Minibinder variants against a GIY-YIG nuclease from Marinicaulis flavus

Target sequence: MAFYVYILASKKYGTLYIGMTDDLEKRIWERKEKVLKGFTAKYDVNQLVWYEMHDTRESAFIRERSMKKWSRNWKINLIERENPDWEDLSETWSS

Starting binder, 91 residues: MKKYVLEILYPPKNGEPVILRAELDEETGELRIRDENGKEVGYLKFDLNDPEKRRQFEEIKAIFEKAEGKDEDEKEQYFLDLLFLAKSFYN

Computed backbone of the complex, before any changes:
């Protein structure tokens, strides 16, 4: 059973959100689905720019809690190390 | 009158930061989100006499309480938790 820590962005160098889930594809679908239902829609943070798989919930939770405290620059550096163009990594999952 | 406030700065992309301000009114059950110009960009009213809506209101309130006293990076994460949770209650 896999657990995921992930970063969402509103756009390149936009607002960043750190999250954790045991079903990354479902979580991202949920984040994109509710944009279409329109509470603060233009400020939505739903582009998957980074993720990391963990073998246990505890490991993912510890990582997420640590990352939520990171400076913005540290979050950006992590994204750009593997995803310098800030591509939405979920776009390869079909629509 | 008890109101809870949470503000964040959206990071600039070589430009001016954008401030979002969320206010929760414990007396009326209203959640309002405004941009830096005062324009309302989100609104939700909880019927505090409905037990399910009261429970949803308390979940929102708990986020404001958790964010109190936190630094700006942590407040940003709580603000986004707030937005995601509030959107799940929006019809």
């Amino acid at each position: 059973m896999a657990f995921y820590v992930y970063i969402l962005a509103s756009k390149k160098y936009g607002t960043l959100y750190i999250g954790m889930t045991d079903d990354l594809e479902k979580r991202i679908w949920e984040r994109k689905e509710k944009v279409l239902k329109g509470f603060t829609a233009k400020y939505d943070v739903n582009q998957l720019v980074w993720y990391e798989m963990h073998d246990t919930r505890e490991s993912a939770f510890i990582r997420e809690r640590s990352m939520k405290k990171w400076s913005r620059n540290w979050k950006i550096n992590l994204i750009e190390r593997e995803n310098p163009d800030w591509e939405d990594l979920s776009e390869t999952w079909s629509s | 009158m008890k109101k809870y406030v949470l503000e964040i700065l959206y990071p600039p992309k070589n430009g001016e930061p954008v401030i979002l301000r969320a206010e929760l009114d414990e007396e009326t059950g209203e959640l309002r989100i405004r941009d830096e110009n005062g324009k309302e960009v989100g609104y939700l009213k909880f019927d505090l006499n409905d037990p399910e809506k009261r429970r949803q209101f308390e979940e929102i309130k708990a986020i404001f309480e958790k964010a109190e006293g936190k630094d700006e990076d942590e407040k940003e994460q709580y603000f986004l938790d707030l937005l995601f949770l509030a959107k799940s209650f929006y019809n």

The site on the nuclease combined a strand (Leu16 to Ile18), the loop before it, a long loop around Phe39 and Tyr43, and a basic stretch from Lys68 to Arg72. The starting binder met it with its second helix, several strand residues and the loop after its first strand. All structures and binding outcomes described here were computed rather than measured. Each variant was made from, and compared with, the reference, meaning the best design up to that point.

The first swap, Asn14Lys, changed a binder loop residue that had no lasting contact with the target. Predicted binding was unchanged, and the starting design remained the reference. The lysine found no partner either, which probably explains why the added charge made no difference.

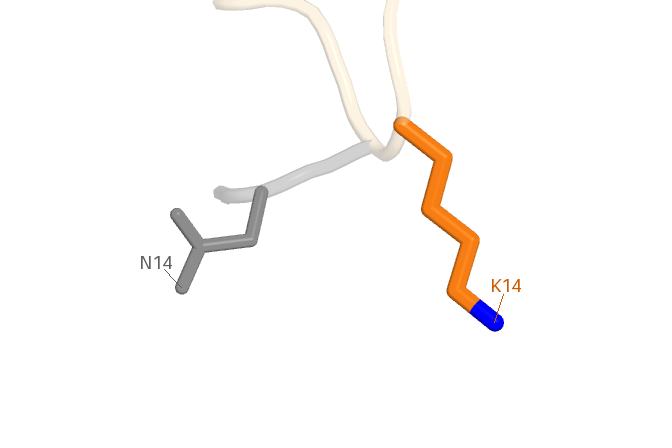
Asn14Lys, with no target residue near enough to draw; in the close-ups the old side chain is gray, the new one orange and target residues blue. Only one of the repeated predictions is pictured each time, with dashes for its possible hydrogen bonds; only those that persist from model to model count as bonds in the text.

Pro11Glu/Val41Lys/Phe84Gln/Tyr90Asn replaced a loop proline lying against target Arg72, a strand valine against target Tyr43, a helix phenylalanine against target Tyr17 and Arg31, and a loop tyrosine that grazed target Lys37. The result was a predicted loss, and the swaps were dropped. The variant could not be placed reliably on the target. Making several nonpolar contacts polar may have been the cause, though no single swap could be blamed.

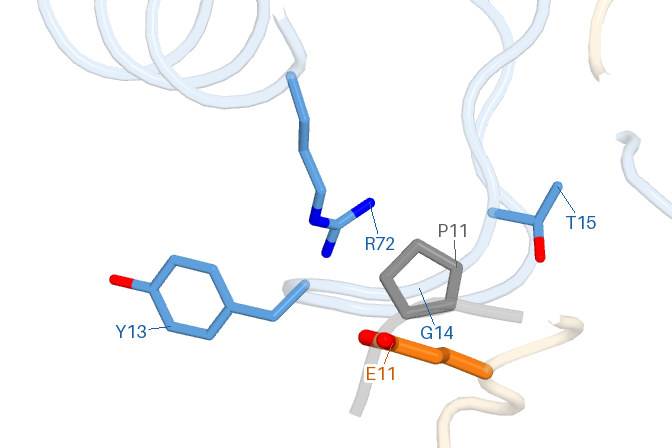
Pro11Glu, overlaid on the reference pose, with target Tyr13, Gly14, Thr15 and Arg72.

In Tyr10Phe/Lys87Ala, the old tyrosine in the first strand rested on target Thr15 and Tyr43, while the lysine in the second helix touched target Lys34 and formed a salt bridge with target Asp44. This pair was predicted to be helpful and became the reference. Phe10 kept both contacts, Ala87 only brushed target Thr40, and binder Lys13 left target Tyr13. Shedding a hydroxyl may have suited the nonpolar contact at 10, or shedding a positive charge may have eased repulsion from target Lys34. The two were not tested separately.

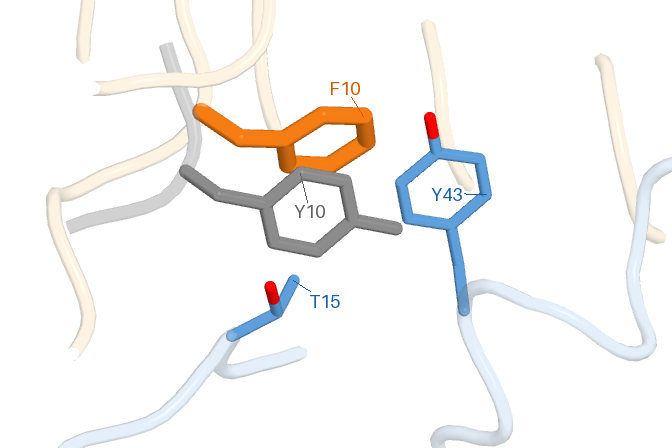
Tyr10Phe beside target Thr15 and Tyr43.

Next came Gln77Ser/Ala87Tyr, both in the second helix. Gln77 had hydrogen-bonded to the backbone of target Leu16 and Ile18 and leaned on target Lys68, and Ala87 had only its light contact with target Thr40. Predicted binding was sharply reduced, so the reference stayed. No dependable pose emerged. Serine was probably too short to reach the target strand, although the bulky tyrosine could also have interfered.

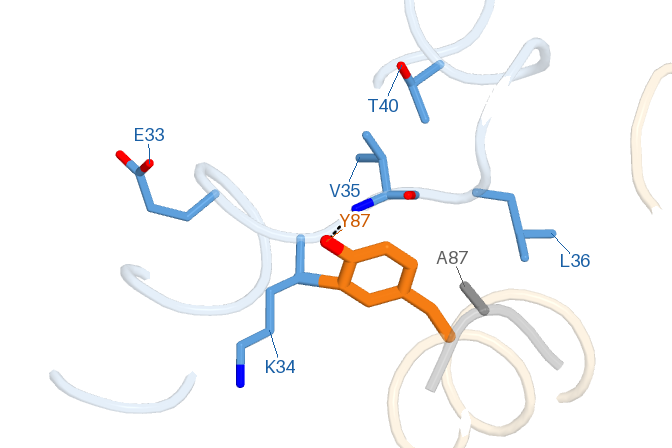
Ala87Tyr among target Glu33, Lys34, Val35, Leu36 and Thr40.

Gln77Val changed the same hydrogen-bonding glutamine on its own. The variant was predicted to bind far worse and was discarded, with no convincing complex to inspect. A glutamine amide can both donate and accept hydrogen bonds, which suits the exposed backbone of a strand. Valine can do neither and is also less comfortable in a helix.

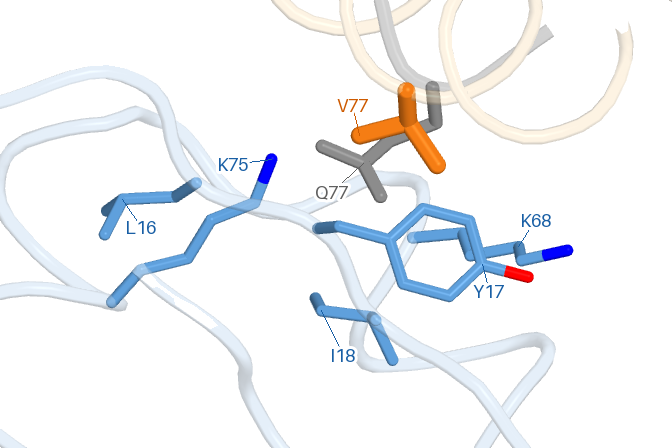
Gln77Val with target Leu16, Tyr17, Ile18, Lys68 and Lys75.

Leu20Ala/Gln77Lys/Ala87Glu/Ser88His altered Gln77 and Ala87 again, along with a strand leucine that lay on target Tyr43 and a helix serine with no regular partner. It gave a large predicted loss and was not kept. Its position on the target was uncertain. Lysine cannot accept a hydrogen bond as glutamine does, and it would have sat near target Lys68, but the other swaps may have shared the blame.

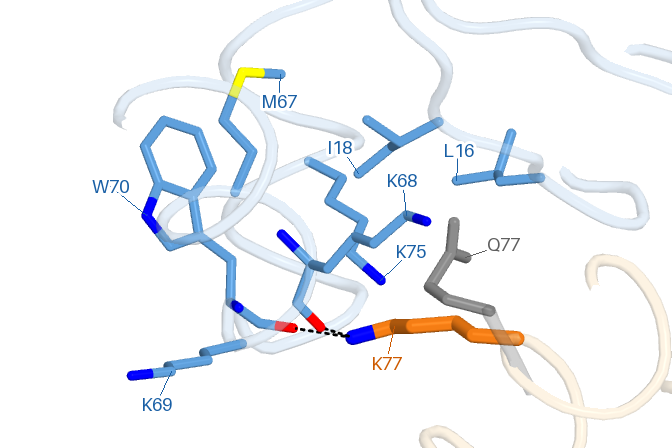
Gln77Lys near target Leu16, Ile18, Lys68 and Lys75.

The binder residues replaced in Ile33Thr/Asp73Tyr/Asp81His/Leu83Phe served several parts of the site. Ile33, in a strand, touched target Phe39, which Leu83 also skimmed. Asp73 lay against target Ser71, and Asp81 hydrogen-bonded to target Tyr17 and paired with target Lys68. The set was predicted to be very harmful and was rejected. Without a trustworthy pose the cause stayed open, though removing two acids facing a basic surface was a plausible one.

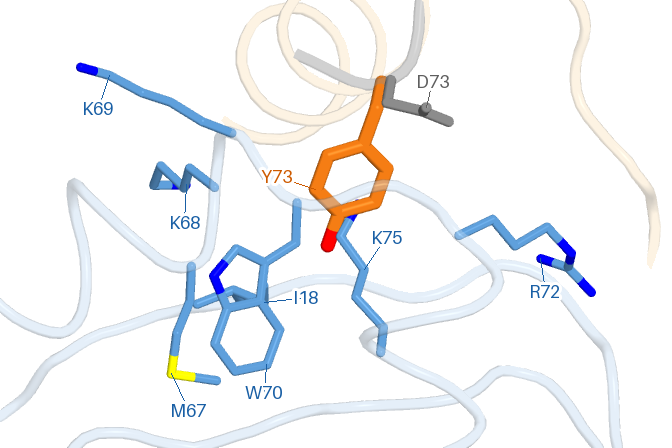
Asp73Tyr, overlaid on the reference pose, near target Lys68, Lys69, Trp70 and Arg72.

Phe84Ala removed the ring that sat against target Tyr17 and Arg31. Predicted binding fell steeply, and the reference kept its phenylalanine. The variant had no well-defined placement, presumably because a methyl group could not cover the surface that the ring had buried.

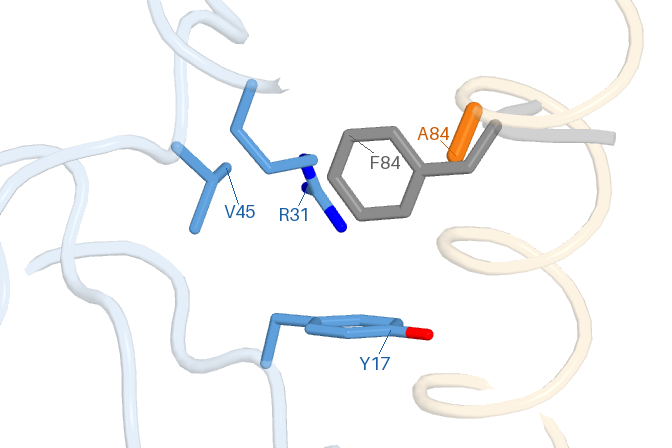
Phe84Ala facing target Tyr17, Arg31 and Val45.

Phe84Met put a flexible nonpolar chain at the same spot between target Tyr17 and Arg31. This variant was predicted to bind worse and was also set aside, though the loss was smaller than with alanine. Met84 still reached both target residues. Nonpolar bulk therefore seemed to do part of the job, with a flat, rigid ring fitting better against tyrosine and arginine.

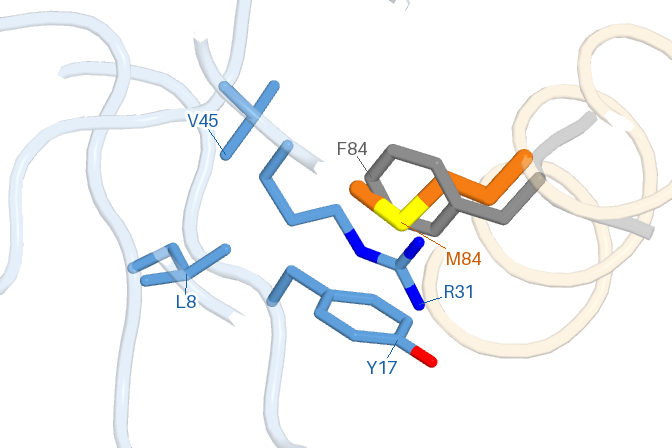
Phe84Met with target Leu8, Tyr17, Arg31 and Val45.

Asp73Ser/Glu74Leu/Phe84Tyr/Ala87Leu ran along the second helix, where the old residues met target Ser71, Lys69, the Tyr17 and Arg31 pair, and (faintly) Thr40, respectively. A large predicted loss followed, leaving the reference as it was. No reliable complex was obtained. The missing acids, a hydroxyl in the space around 84, or crowding at 87 could each have contributed.

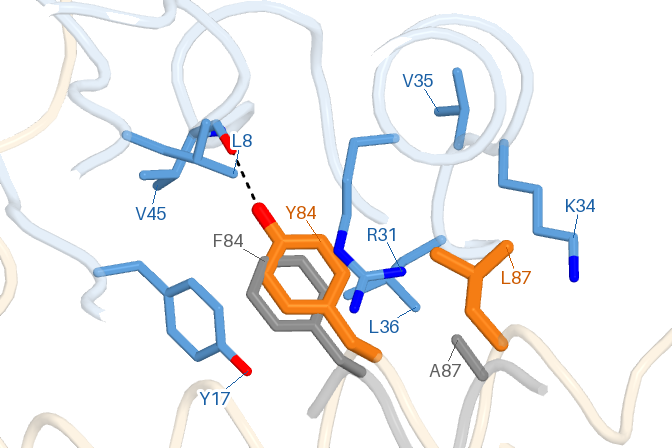
Phe84Tyr and Ala87Leu with target Tyr17, Arg31, Lys34, Val35 and Leu36.

Pro11Tyr replaced the binder loop proline that touched target Arg72. Predicted binding was greatly improved, and this variant became the reference. Tyr11 lay against target Gly14 and Arg72 and made hydrogen bonds involving backbone atoms with target Ser10 and Thr15. Binder Phe10, Val41 and Asp73 also gained contacts with target Val45, Tyr43 and Trp70, respectively. The larger ring, and a backbone NH that proline lacks, probably let the two loops fit together more closely.

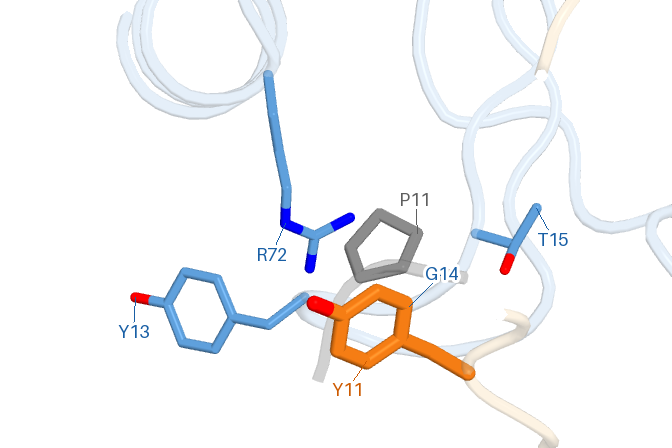
Pro11Tyr with target Tyr13, Gly14, Thr15 and Arg72.

Phe10Leu/Tyr11Asp/Lys13Pro/Ala87Lys changed that new tyrosine and Phe10, which covered target Thr15, Tyr43 and Val45. It also changed Lys13, which grazed target Ser10, Lys11 and Lys42, and Ala87, by then against target Leu36. The variant was predicted to bind much worse and was dropped. The binder shifted: Asp11 bonded to the backbone of target Leu16 and Arg72 and paired with target Lys75, Pro13 moved onto target Gly14 and Arg72, Leu10 added target Tyr17, and Lys87 regained target Asp44. Meanwhile binder Pro12 lost its hydrogen bond with target Lys11, and Asp73 left target Trp70 and Ser71. The new salt bridges apparently did not make up for the lost rings and the altered fit.

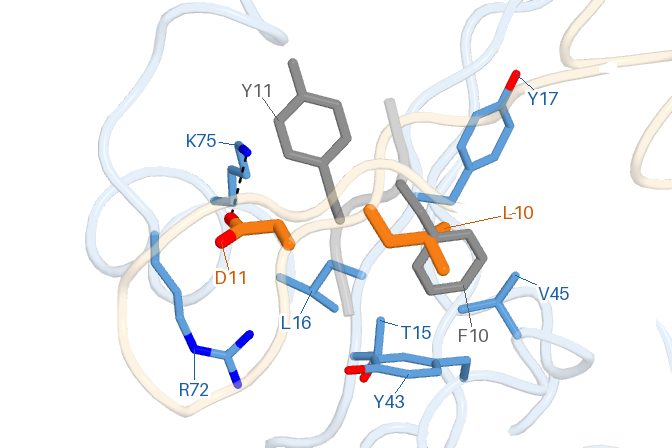
Tyr11Asp and Phe10Leu with target Thr15, Leu16, Tyr43, Arg72 and Lys75.

Pro12Met exchanged the next loop residue, which rested on target Lys42 and had a backbone hydrogen bond with target Lys11. The swap was predicted to be harmful, so proline was retained. Met12 touched target Lys42 and Tyr43, but the hydrogen bond disappeared and contacts elsewhere were reshuffled. Proline's rigidity may have held the loop in a useful shape.

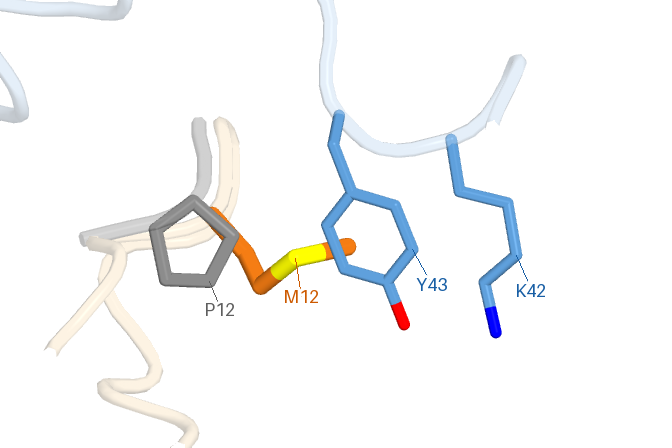
Pro12Met beside target Lys42 and Tyr43.

Leu80Met concerned a helix residue seated on target Thr15 and Tyr17. It was predicted to be harmless but no better, and the reference did not change. Met80 kept both contacts and extended to target Val45, suggesting that either nonpolar chain filled the space adequately.

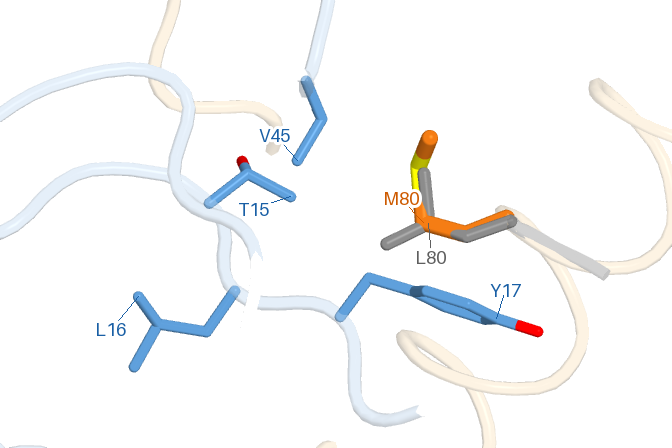
Leu80Met with target Thr15, Leu16, Tyr17 and Val45.

Phe64Ile/Leu80Met/Leu83Ile/Tyr90Gln combined that swap with three others. Phe64, in the first helix, had no regular target contact, Leu83 lay on target Phe39, and Tyr90 lay on target Lys37. The combination gave a predicted gain and became the reference. Ile64 stayed off the interface, Met80 again reached target Val45, and Ile83 kept target Phe39. Gln90 hydrogen-bonded to the backbone of target Val35 and Lys37 and touched target Leu36. Among other changes, binder Lys13 gained a backbone hydrogen bond with target Lys42, and Glu76 gained a salt bridge with target Arg72. The new polar contacts offered a possible explanation, but only Leu80Met had been tested alone, so the gain could not be assigned to one swap.

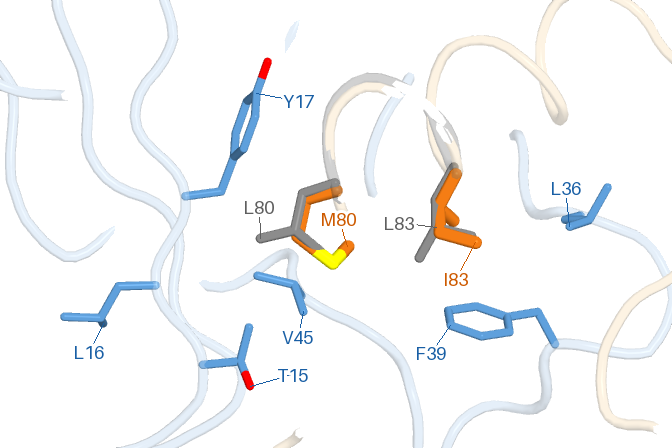
Leu80Met and Leu83Ile with target Thr15, Tyr17, Leu36, Phe39 and Val45.

Pro12Asn returned to the proline that engaged target Lys11 and Lys42. Predicted binding was reduced, and the swap was not adopted. Asn12 made no persistent contact, binder Val41 left target Phe39, and Glu76 lost its salt bridge with target Arg72. Since a nonpolar and a polar replacement had both fallen short, proline's control of the backbone seemed the likeliest explanation.

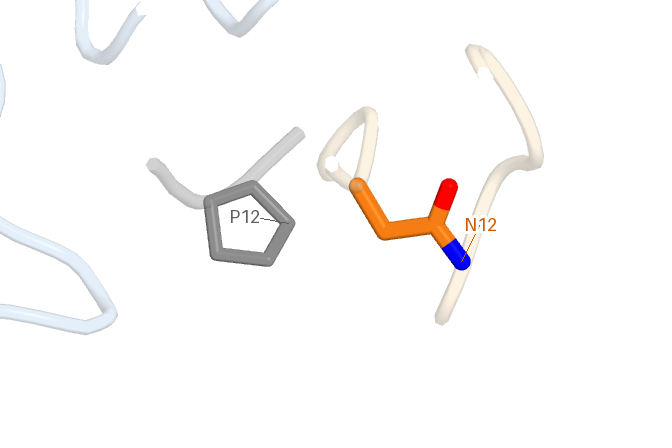
Pro12Asn, with no target residue close enough to be shown.

Glu74Gly removed a helix side chain that leaned on target Lys69. Predicted binding was about the same, and the reference stood. Gly74 touched nothing, and a few other contacts slipped, including Gln77's bond to target Leu16 and Asp81's salt bridge with target Lys68. Glu74 itself appeared dispensable, but the contacts did not explain why the other losses cost so little.

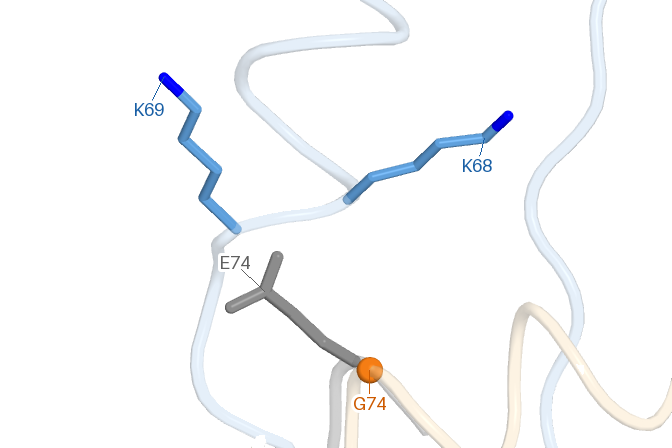
Glu74Gly near target Lys68 and Lys69.

Leu20Ile/Met80Lys changed the strand leucine lying on target Phe39 and Tyr43 and the methionine covering target Thr15, Tyr17 and Val45. The outcome was a large predicted loss, and the variant was discarded. It could not be positioned with any certainty. Burying a charge in the largely nonpolar space at 80 was the likelier cause, although the different branching of isoleucine could not be excluded.

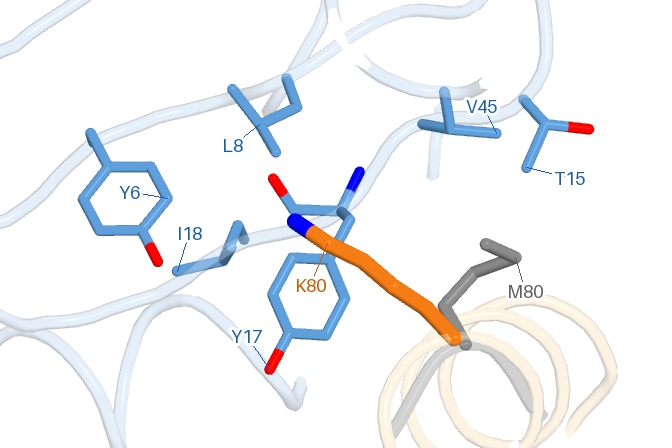
Met80Lys, overlaid on the reference pose, with target Tyr6, Leu8, Thr15, Tyr17, Ile18 and Val45.

The best design overall carried Tyr10Phe/Pro11Tyr/Phe64Ile/Leu80Met/Leu83Ile/Tyr90Gln together with Lys87Ala. It was predicted to bind far better than the starting binder, with a confidently modelled interface.

Final binder: MKKYVLEILFYPKNGEPVILRAELDEETGELRIRDENGKEVGYLKFDLNDPEKRRQFEEIKAIIEKAEGKDEDEKEQYFMDLIFLAASFQN

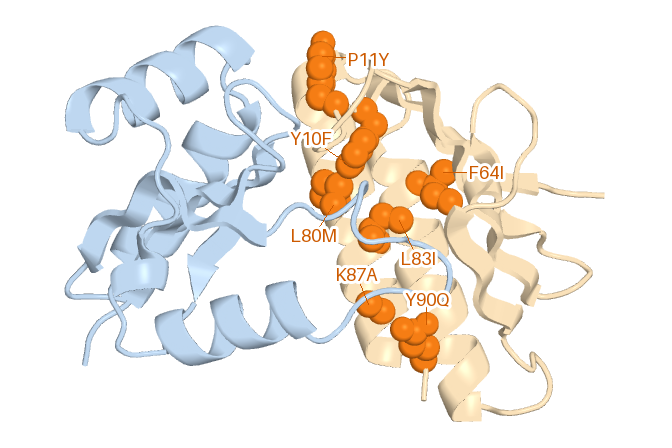
The final complex, with the target pale blue, the binder pale orange and side chains that differ from the start as orange spheres.

For this target, the predictions favored three binder side chains most clearly: glutamine at 77 to bond with the backbone of target Leu16 and Ile18, phenylalanine at 84 against target Tyr17 and Arg31, and tyrosine at 11 against target Gly14 and Arg72. They also favored proline at 12 and accepted either leucine or methionine at 80.

With less direct evidence, they favored nonpolar Phe10, Leu20, Val41 and Ile83 over the target's Phe39, Tyr43 and Val45 surface, and acidic Asp73, Glu76 and Asp81 facing its basic stretch. A small residue at 87 and glutamine at 90 suited the target loop around Leu36, while binder positions 14 and 74 tolerated the swaps tried. The changes to avoid were removing the amide at 77, giving up the ring at 84, replacing Pro12 and, probably, putting a charge at 80 or trading aromatic contacts for salt bridges.